The target is the RGS domain of mouse Regulator of G-protein signaling 3.

Target sequence: SLEKLLLHKYGLEVFQAFLRTEFSEENLEFWLACEDFKKVKSQSKMAAKAKKIFAEFIAIQACKEVNLDSYTREHTKENLQSITRGCFDLAQKRIFGLMEKDSYPRFLRSDLYLDLINQKKMSPPL

Starting antibody Fv, with heavy (HC) and light (LC) chains each numbered sequentially: VH: QVQLVQSGAEVKKPGASVKVSCKAFGYTLTDYQMHWVRQAPGQGLEWVGWINPDTGKTNYAQKFQGRVTMTRDTSISTAYMELSRLRSDDTAVYYCARIPSFSNKEGIWGQGTMVTVSS VL: DIQMTQSPSSVSASVGDRVTIACRASESVKFLLNWYQQRPGKAPQLLIYAASMLQSGVPSRFSGSGSGTDFTLTINSLQPEDFATYYCQQLWGRPLTFGGGTKLEIK

Predicted complex (target, then binder):
Amino acid sequence: SLEKLLLHKYGLEVFQAFLRTEFSEENLEFWLACEDFKKVKSQSKMAAKAKKIFAEFIAIQACKEVNLDSYTREHTKENLQSITRGCFDLAQKRIFGLMEKDSYPRFLRSDLYLDLINQKKMSPPL
Amino acid sequence: QVQLVQSGAEVKKPGASVKVSCKAFGYTLTDYQMHWVRQAPGQGLEWVGWINPDTGKTNYAQKFQGRVTMTRDTSISTAYMELSRLRSDDTAVYYCARIPSFSNKEGIWGQGTMVTVSS
Amino acid sequence: DIQMTQSPSSVSASVGDRVTIACRASESVKFLLNWYQQRPGKAPQLLIYAASMLQSGVPSRFSGSGSGTDFTLTINSLQPEDFATYYCQQLWGRPLTFGGGTKLEIK
Repeated sequence: SLEKLLLHKYGLEVFQAFLRTEFSEENLEFWLACEDFKKVKSQSKMAAKAKKIFAEFIAIQACKEVNLDSYTREHTKENLQSITRGCFDLAQKRIFGLMEKDSYPRFLRSDLYLDLINQKKMSPPL
Repeated sequence: QVQLVQSGAEVKKPGASVKVSCKAFGYTLTDYQMHWVRQAPGQGLEWVGWINPDTGKTNYAQKFQGRVTMTRDTSISTAYMELSRLRSDDTAVYYCARIPSFSNKEGIWGQGTMVTVSS
Repeated sequence: DIQMTQSPSSVSASVGDRVTIACRASESVKFLLNWYQQRPGKAPQLLIYAASMLQSGVPSRFSGSGSGTDFTLTINSLQPEDFATYYCQQLWGRPLTFGGGTKLEIK
């Protein structure tokens, strides 16, 4: 599953490389930024990180803008008024869903992934 | 047989624009990303940018931002690169290419289009 | 930008020789590195993708190795058709960048 792939350090690296060759690495980078955000303990650091994540990935015409529907984008923007640990949870879930339905199946069928498995340079993530 | 066939050589004056075409044969244009790479005479290879022919999304190297436009016409399986405000240092062979990736391990290049910019 | 440095810039060798070409990236490109061969007047042709994966139809005397920042293309038992210019190219960073090239000449 995609969840198991992202838990393995090597699996994560290979999937990230795959997304970079498809020019869609921003999806995984956003997902990872949200995971790191939830680990922050200081409220001041959390607020700073939240604003940085929004500016980098969510704002219209952001340099690494991820593909979110308008409802999710507005919901996340409103959450910045009172930042909590869960302020990106909906956006993060949507982006994980995009990767799970689109990029992840293509990754599993890609020639490079299959070649790495065949040459034992990577173990399948079950 | 997969191949990329480019338009013919062009001679331009400084300040003009050039539009190079790249027609895909043997595959569906929208299935793979299209890259443009140039090579000045006697020099190495330089990436210009990339287009996703399915969505029209583009990404350009910063030095070309504002001067290059990449487009496509899927009905005739053709990608285009237009470079404006030409300078003498834009003289180069321009290639279209499918650069290898996880979803496309075949490296297919067009034959190149010589663009000469001289007064 | 990720700078790709090739060495040597040129090499003279004889048919039957073994040649190695180095490519160094200014920061890690993981395994996203390609090698191309370019004959005079021709478009580049892919030899190696993903650092070590041989492209279909490329003779087994070509091999690639390395990861991260340091990569090597090796040509065993040179043939007359191998005298060309070789380029490495990374796909990790934006923009995509190429090495400066290595010209392989007949001695």

Every structure and effect on binding described here comes from a computer model's assessment of the interface, not from measurement.

## Mutant 1: LC 53 and 93

LC Met53→Phe with LC Gly93→Asp leaves predicted binding about the same, so the starting design remains the parent sequence. Methionine rests against target Asp115, while the larger phenylalanine also reaches target Leu112, Leu116 and Gln119. LC Asp93 forms a salt bridge with target Arg20, which glycine only grazes. The HC meanwhile loses contacts with target Glu22, Phe23 and Glu26, which may offset these gains.

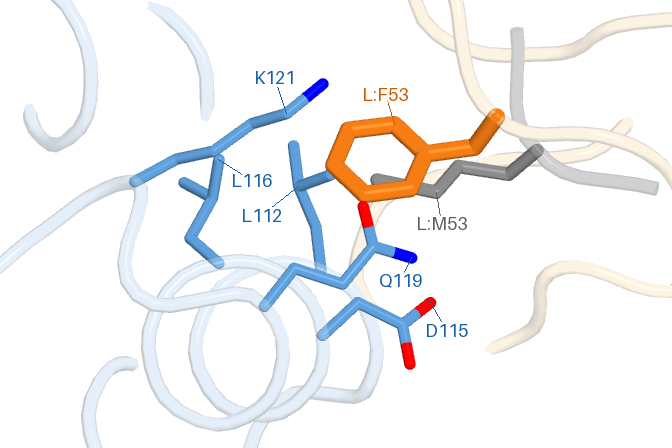
LC Met53→Phe, with the old side chain in gray, the new in orange, and target residues including Leu112, Asp115 and Leu116 in blue. Each close-up shows one of several predicted models, with close polar atoms joined by dashes; the text goes by what most predictions agree on, which may be fewer bonds.

## Mutant 2: HC 101 and LC 53

Combining HC Ser101→Thr and LC Met53→Lys is predicted to improve binding, and both mutations enter the parent sequence. Lysine turns a nonpolar contact with target Asp115 into a salt bridge, and LC Tyr49 gains a hydrogen bond to target Asp111. HC Thr101 touches target Thr21 less than serine does. Charge pairing therefore seems the likelier cause, although neither mutation is tested alone.

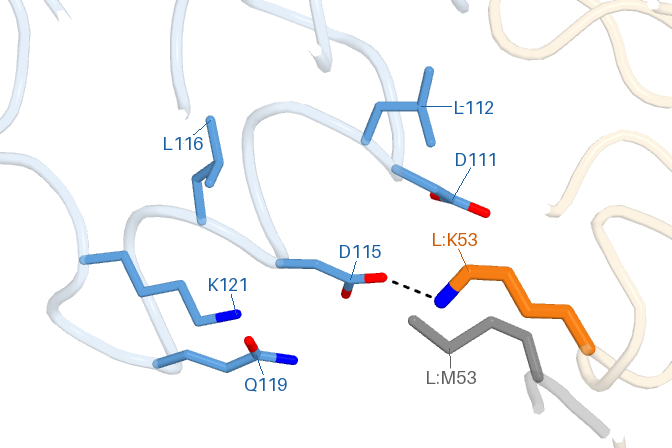
LC Met53→Lys beside target Asp111, Leu112 and Asp115.

## Mutant 3: HC 33 and LC 31

With HC Gln33→Val and LC Phe31→Met, the design ranks slightly worse and is set aside. Valine packs against target Phe23 but cannot keep glutamine's hydrogen bond to the backbone of target Glu22. LC Phe31 spans target Ala17 and Leu112, whereas methionine holds only the latter. Either loss could explain the small decline.

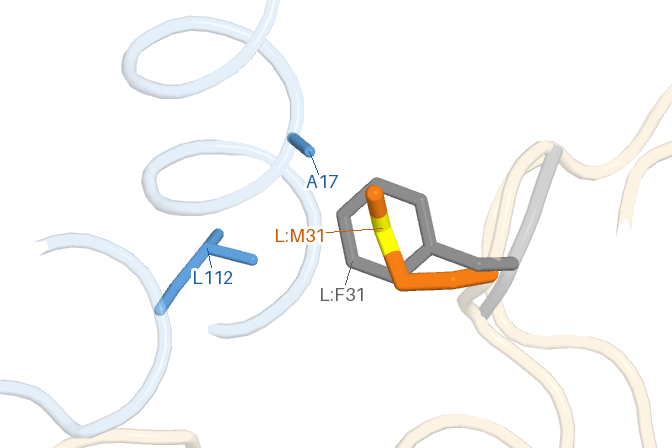
LC Phe31→Met with target Ala17 and Leu112.

## Mutant 4: HC 107

HC Gly107→Asp gives a mutant predicted to bind more tightly, and it becomes the parent sequence. Neither residue makes a lasting contact with the target, so contacts do not explain the gain. Replacing a flexible glycine might help set the shape of CDR-H3.

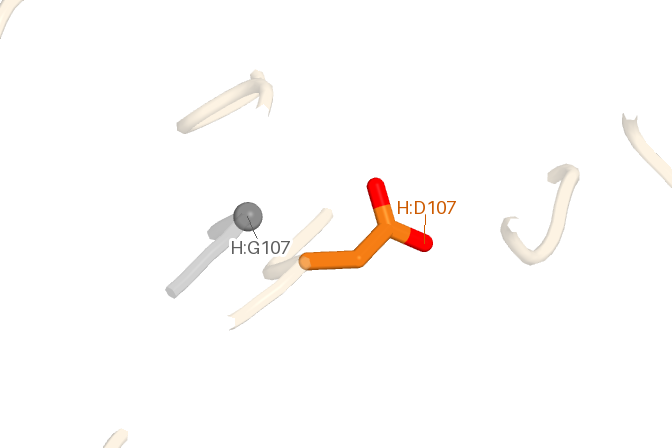
HC Gly107→Asp, with no target residue near enough to draw.

## Mutant 5: HC 33, 50 and 59, LC 94

HC Gln33→Arg, HC Trp50→Met, HC Asn59→Leu and LC Arg94→Leu make the design far less likely to bind, by the model, and none is kept. In the parent sequence, HC Gln33 lies against target Glu22, HC Trp50 and LC Arg94 flank target Phe23, and HC Asn59 brushes that ring. LC Arg94 also pairs with target Glu25 and hydrogen-bonds to the backbone of target Arg20. The mutant cannot be placed reliably, so disruption of this cluster is only an inference.

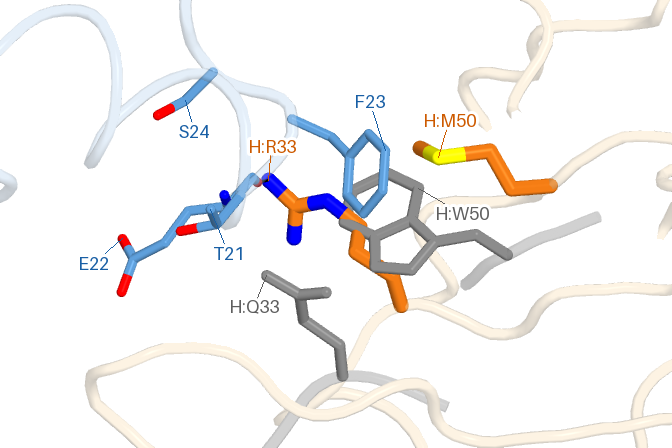
HC Gln33→Arg and HC Trp50→Met near target Thr21, Glu22, Phe23 and Ser24.

## Mutant 6: HC 34, 99 and 102, LC 53

The mutant carrying HC Met34→Asn, HC Ile99→Val, HC Phe102→Tyr and LC Lys53→Arg is predicted to bind more weakly and is dropped. Tyrosine keeps the contacts with target Phe18, Thr21 and Leu112 and adds Ser110, while arginine bridges to target Asp111 as well as Asp115. However, HC Gln33 and HC Trp47 lose their packing against target Glu22 and Phe23, respectively. HC 34 does not engage the target and usually points into the antibody core, so a polar asparagine there may unsettle its neighbors.

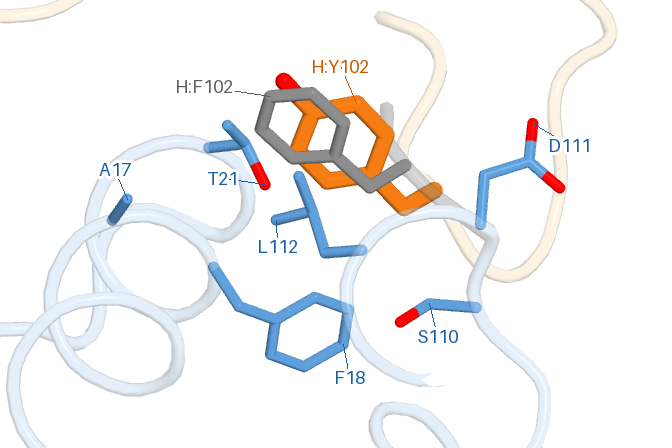
HC Phe102→Tyr among target Phe18, Thr21, Ser110 and Leu112.

## Mutant 7: HC 53, 99, 102 and 104

Together, HC Pro53→Leu, HC Ile99→Val, HC Phe102→Tyr and HC Asn104→Ala rank better, and all four join the parent sequence. The contacts do not show why. Of these positions only HC 102 steadily touches the target, and tyrosine keeps target Phe18 while giving up Thr21 and Leu112. HC Lys105 also loses a salt bridge to target Asp111. The same valine and tyrosine appear in mutant 6, suggesting that the accompanying mutations decide the difference.

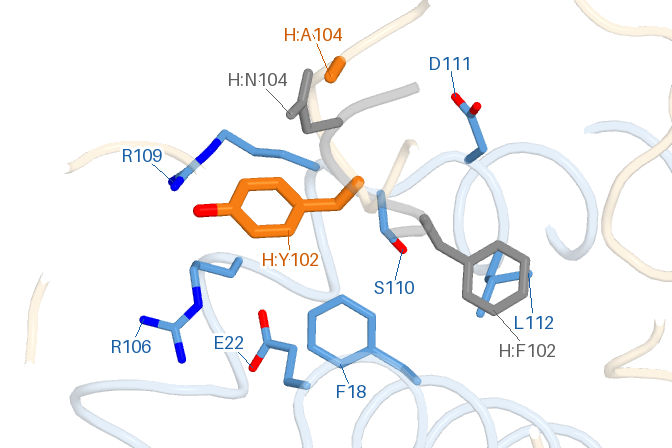
HC Phe102→Tyr and HC Asn104→Ala with target residues including Phe18, Asp111 and Leu112.

## Mutant 8: HC 102, 104 and 105, LC 53

HC Tyr102→Phe, HC Ala104→Asn, HC Lys105→Val and LC Lys53→Phe are predicted to impair binding greatly, so the parent sequence stands. HC Phe102 regains target Thr21 and Leu112, and HC Asn104 reaches target Asp111. But LC Phe53 replaces the salt bridge to target Asp115 with simple packing. Removing two positive charges may suit this acidic patch poorly, although HC Lys105 has no stable target contact in the parent sequence.

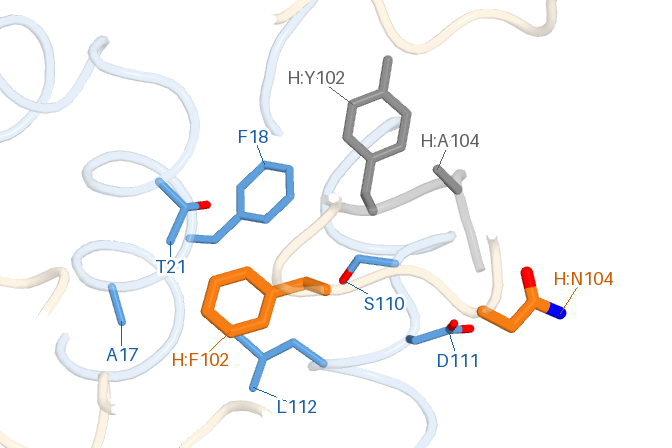
HC Tyr102→Phe and HC Ala104→Asn near target Phe18, Thr21, Asp111 and Leu112, with the old binder overlaid on the new pose.

## Mutant 9: LC 53

LC Lys53→Arg makes little difference to predicted binding, and lysine stays. Arginine preserves the salt bridge to target Asp115 and adds packing against it. This suggests that the positive charge matters more than the shape of the group carrying it.

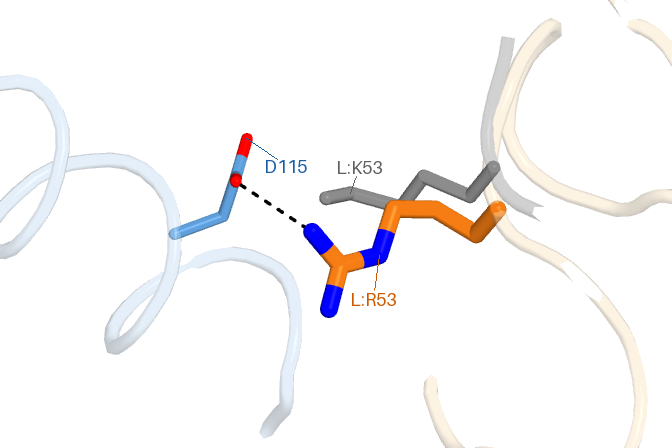
LC Lys53→Arg beside target Asp115.

## Mutant 10: HC 102, LC 30, 32 and 96

With HC Tyr102→Phe, LC Lys30→Thr, LC Leu32→Trp and LC Leu96→Met, the design ranks far worse and is discarded. In the parent sequence, LC Leu32 fits against target Ala17 and Thr21, LC Leu96 meets target Phe23, and LC Lys30 only skims target Glu13. Tryptophan may be too bulky so close to the helix, but the mutant's placement is too uncertain to assign blame.

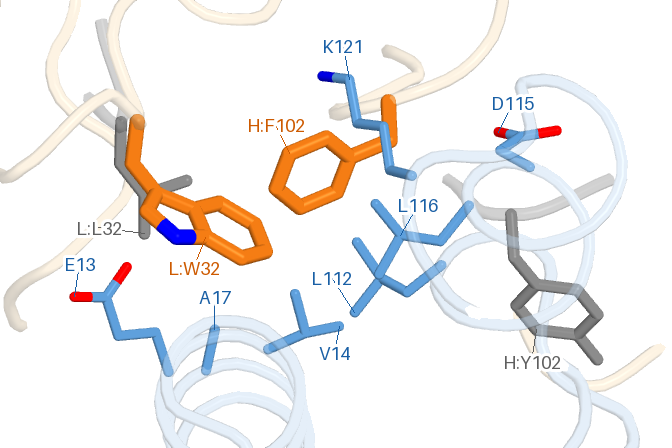
HC Tyr102→Phe and LC Leu32→Trp with target residues including Ala17, Leu112 and Asp115, the old binder superimposed on the new pose.

## Mutant 11: HC 101 to 103, LC 53

HC Thr101→Asp, HC Tyr102→Phe, HC Ser103→Tyr and LC Lys53→Leu yield a design predicted to bind more weakly, which is not carried forward. HC Asp101 brings a negative charge close to target Glu22, and the HC 102 ring shifts from target Phe18 to Arg106. Leucine lies along target Asp115, Leu116 and Gln119 but cannot form the salt bridge. Poorer charge matching at both sites plausibly contributes.

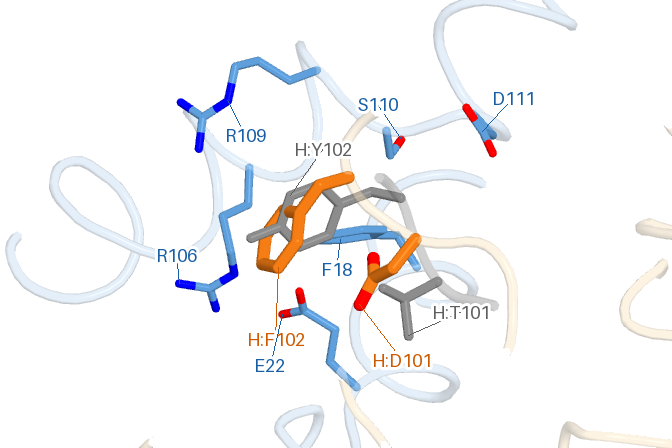
HC Tyr102→Phe and HC Thr101→Asp near target Phe18, Glu22, Arg106 and Asp111.

## Mutant 12: HC 102

On its own, HC Tyr102→Phe ranks about level with the parent sequence, which keeps tyrosine. Both rings touch target Phe18. Phenylalanine adds packing with target Thr21 and Leu112 and a backbone hydrogen bond to target Asp111, without evident benefit. The hydroxyl thus seems dispensable, and this mutation alone is unlikely to explain mutants 8, 10 and 11.

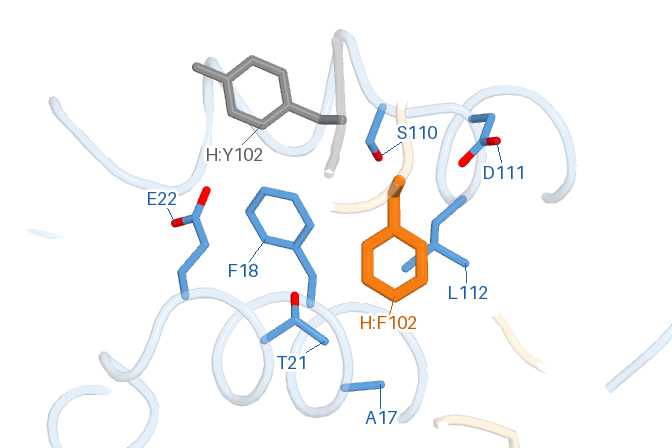
HC Tyr102→Phe among target Phe18, Thr21, Asp111 and Leu112.

## Mutant 13: LC 91

LC Leu91→His leaves the design far less likely to bind, by the model, and leucine is retained. Leucine makes only glancing contact with target Arg20, and the mutant has no dependable modelled complex, so contacts cannot account for the drop. The leucine may support CDR-L3 or the packing between the chains in a way that the more polar histidine cannot.

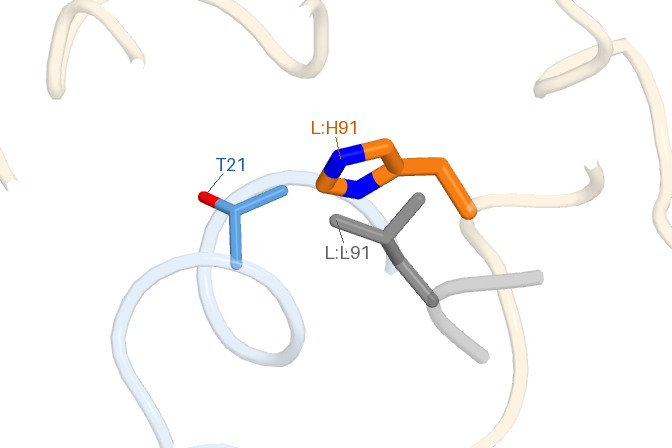
LC Leu91→His near target Thr21.

## Mutant 14: LC 50 and 94

Pairing LC Ala50→Met with LC Arg94→Asn is predicted to impair binding severely, and neither is adopted. The model finds no convincing arrangement for this complex. Asparagine lacks the charge and reach that let arginine pair with target Glu25 while lying against Phe23. LC Ala50 has no regular target contact, though a larger residue there could also interfere.

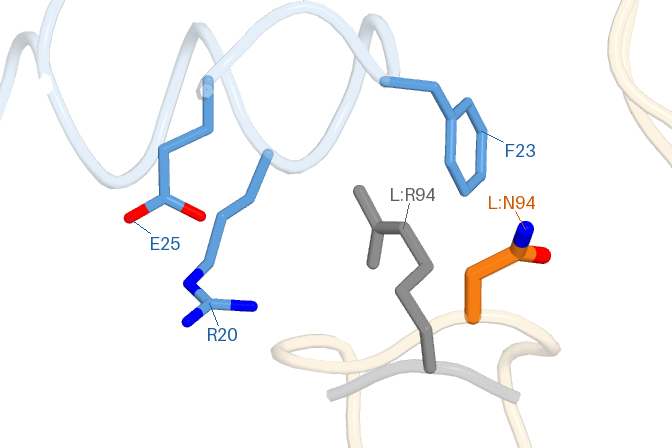
LC Arg94→Asn with target Arg20, Phe23 and Glu25.

## Mutant 15: LC 94 and 96

LC Arg94→Ile plus LC Leu96→Ile ranks far worse, leaving the parent sequence unchanged. Both original residues press against target Phe23, and the mutant's contacts are too uncertain to read. Isoleucine cannot supply the salt bridge to target Glu25, and its branching near the backbone may fit poorly at either position.

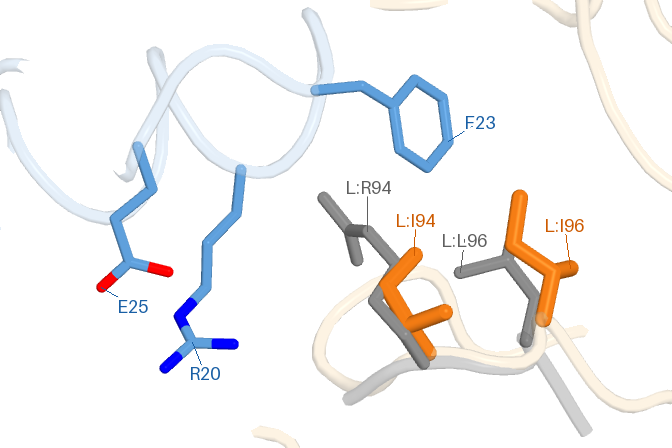
LC Arg94→Ile and LC Leu96→Ile beside target Arg20, Phe23 and Glu25.

## Mutant 16: HC 31, 101 and 103, LC 53

A design with HC Asp31→Pro, HC Thr101→Glu, HC Ser103→Arg and LC Lys53→Met is predicted to bind more weakly and is not kept. HC Glu101 gains hydrogen bonds to target Thr21 and Asp111, but HC Arg103 approaches the like-charged target Arg109, and HC Tyr102 leaves target Phe18. Methionine trades the salt bridge to target Asp115 for packing. The lost bridge recurs in mutants 8 and 11, making it a plausible shared cause.

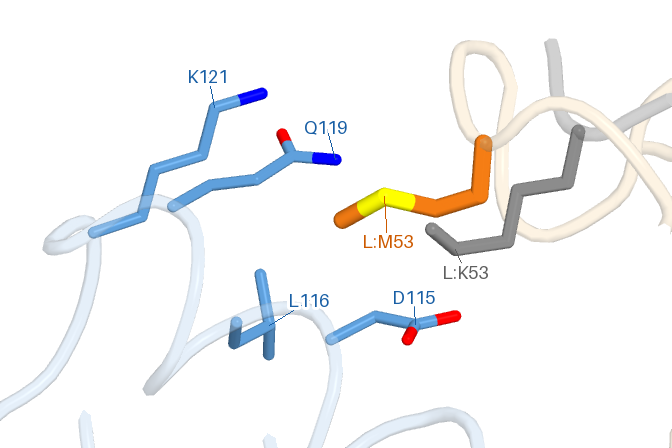
LC Lys53→Met with target Asp115, Leu116, Gln119 and Lys121.

## Mutant 17: HC 32

HC Tyr32→Arg leaves the ranking essentially unchanged, so tyrosine remains. Neither side chain holds a steady contact with the target. Elsewhere, CDR-H3 gains contacts with target Ala17, Thr21 and Asp111, while LC Arg94 loses both its hydrogen bond to target Arg20 and its proximity to that like charge. These shifts may roughly cancel.

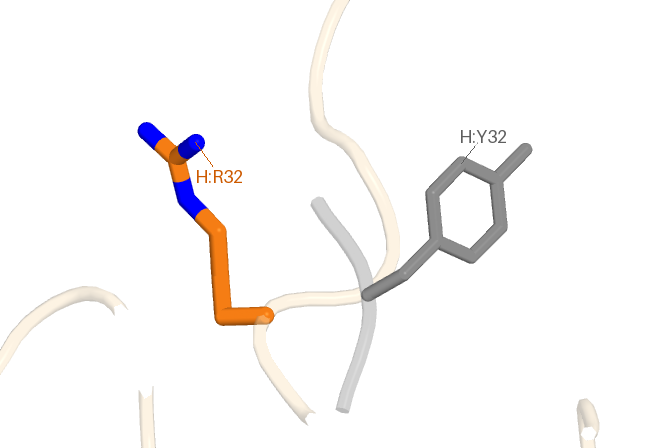
HC Tyr32→Arg, with no target residue within drawing range.

## The final design and what the target wants

The best design is mutant 7, which ranks far better than the start, with moderate confidence in its predicted interface. It carries HC Pro53→Leu, Ile99→Val, Ser101→Thr, Phe102→Tyr, Asn104→Ala and Gly107→Asp, plus LC Met53→Lys.

Final sequence: VH: QVQLVQSGAEVKKPGASVKVSCKAFGYTLTDYQMHWVRQAPGQGLEWVGWINLDTGKTNYAQKFQGRVTMTRDTSISTAYMELSRLRSDDTAVYYCARVPTYSAKEDIWGQGTMVTVSS VL: DIQMTQSPSSVSASVGDRVTIACRASESVKFLLNWYQQRPGKAPQLLIYAASKLQSGVPSRFSGSGSGTDFTLTINSLQPEDFATYYCQQLWGRPLTFGGGTKLEIK

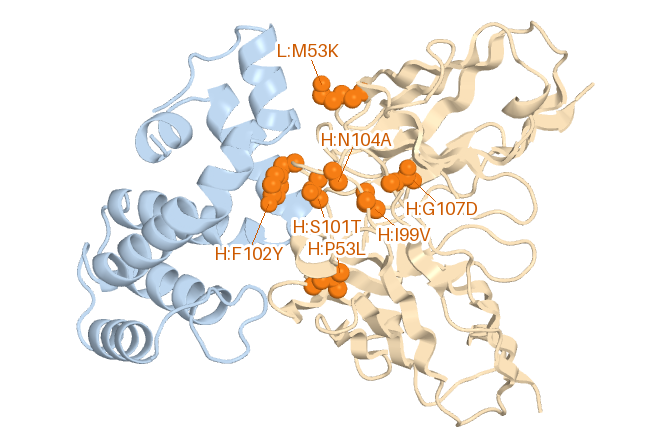
The whole final complex, with the target pale blue, the binder pale orange, and side chains that differ from the start as orange spheres.

The predictions favor a binder that surrounds target Phe23 with largely aromatic and nonpolar side chains, here HC His35, Trp47, Trp50 and Asn59 with LC Leu96. Beside this pocket, they favor long, positive side chains, with LC Arg94 facing target Glu25 and HC Lys57 facing target Glu26. Every mutant lacking LC Arg94 ranks far worse, although each has other mutations too.

At target Asp115, they favor lysine or arginine at LC 53. Mutants that exchange the lysine for a nonpolar residue rank worse despite broader packing, always alongside CDR-H3 changes.

Along the target helix from Gln16 to Thr21, the favored design keeps hydrophobic LC Phe31, Leu32 and Trp92, a hydrogen-bonding HC Gln33, and either tyrosine or phenylalanine at HC 102. Residues with little or no target contact also matter: the predictions prefer aspartate to glycine at HC 107, and strongly prefer leucine to histidine at LC 91. On the weaker evidence of combined mutations, they argue against extra bulk at LC 32 and against placing like charges near target Glu22 or Arg109.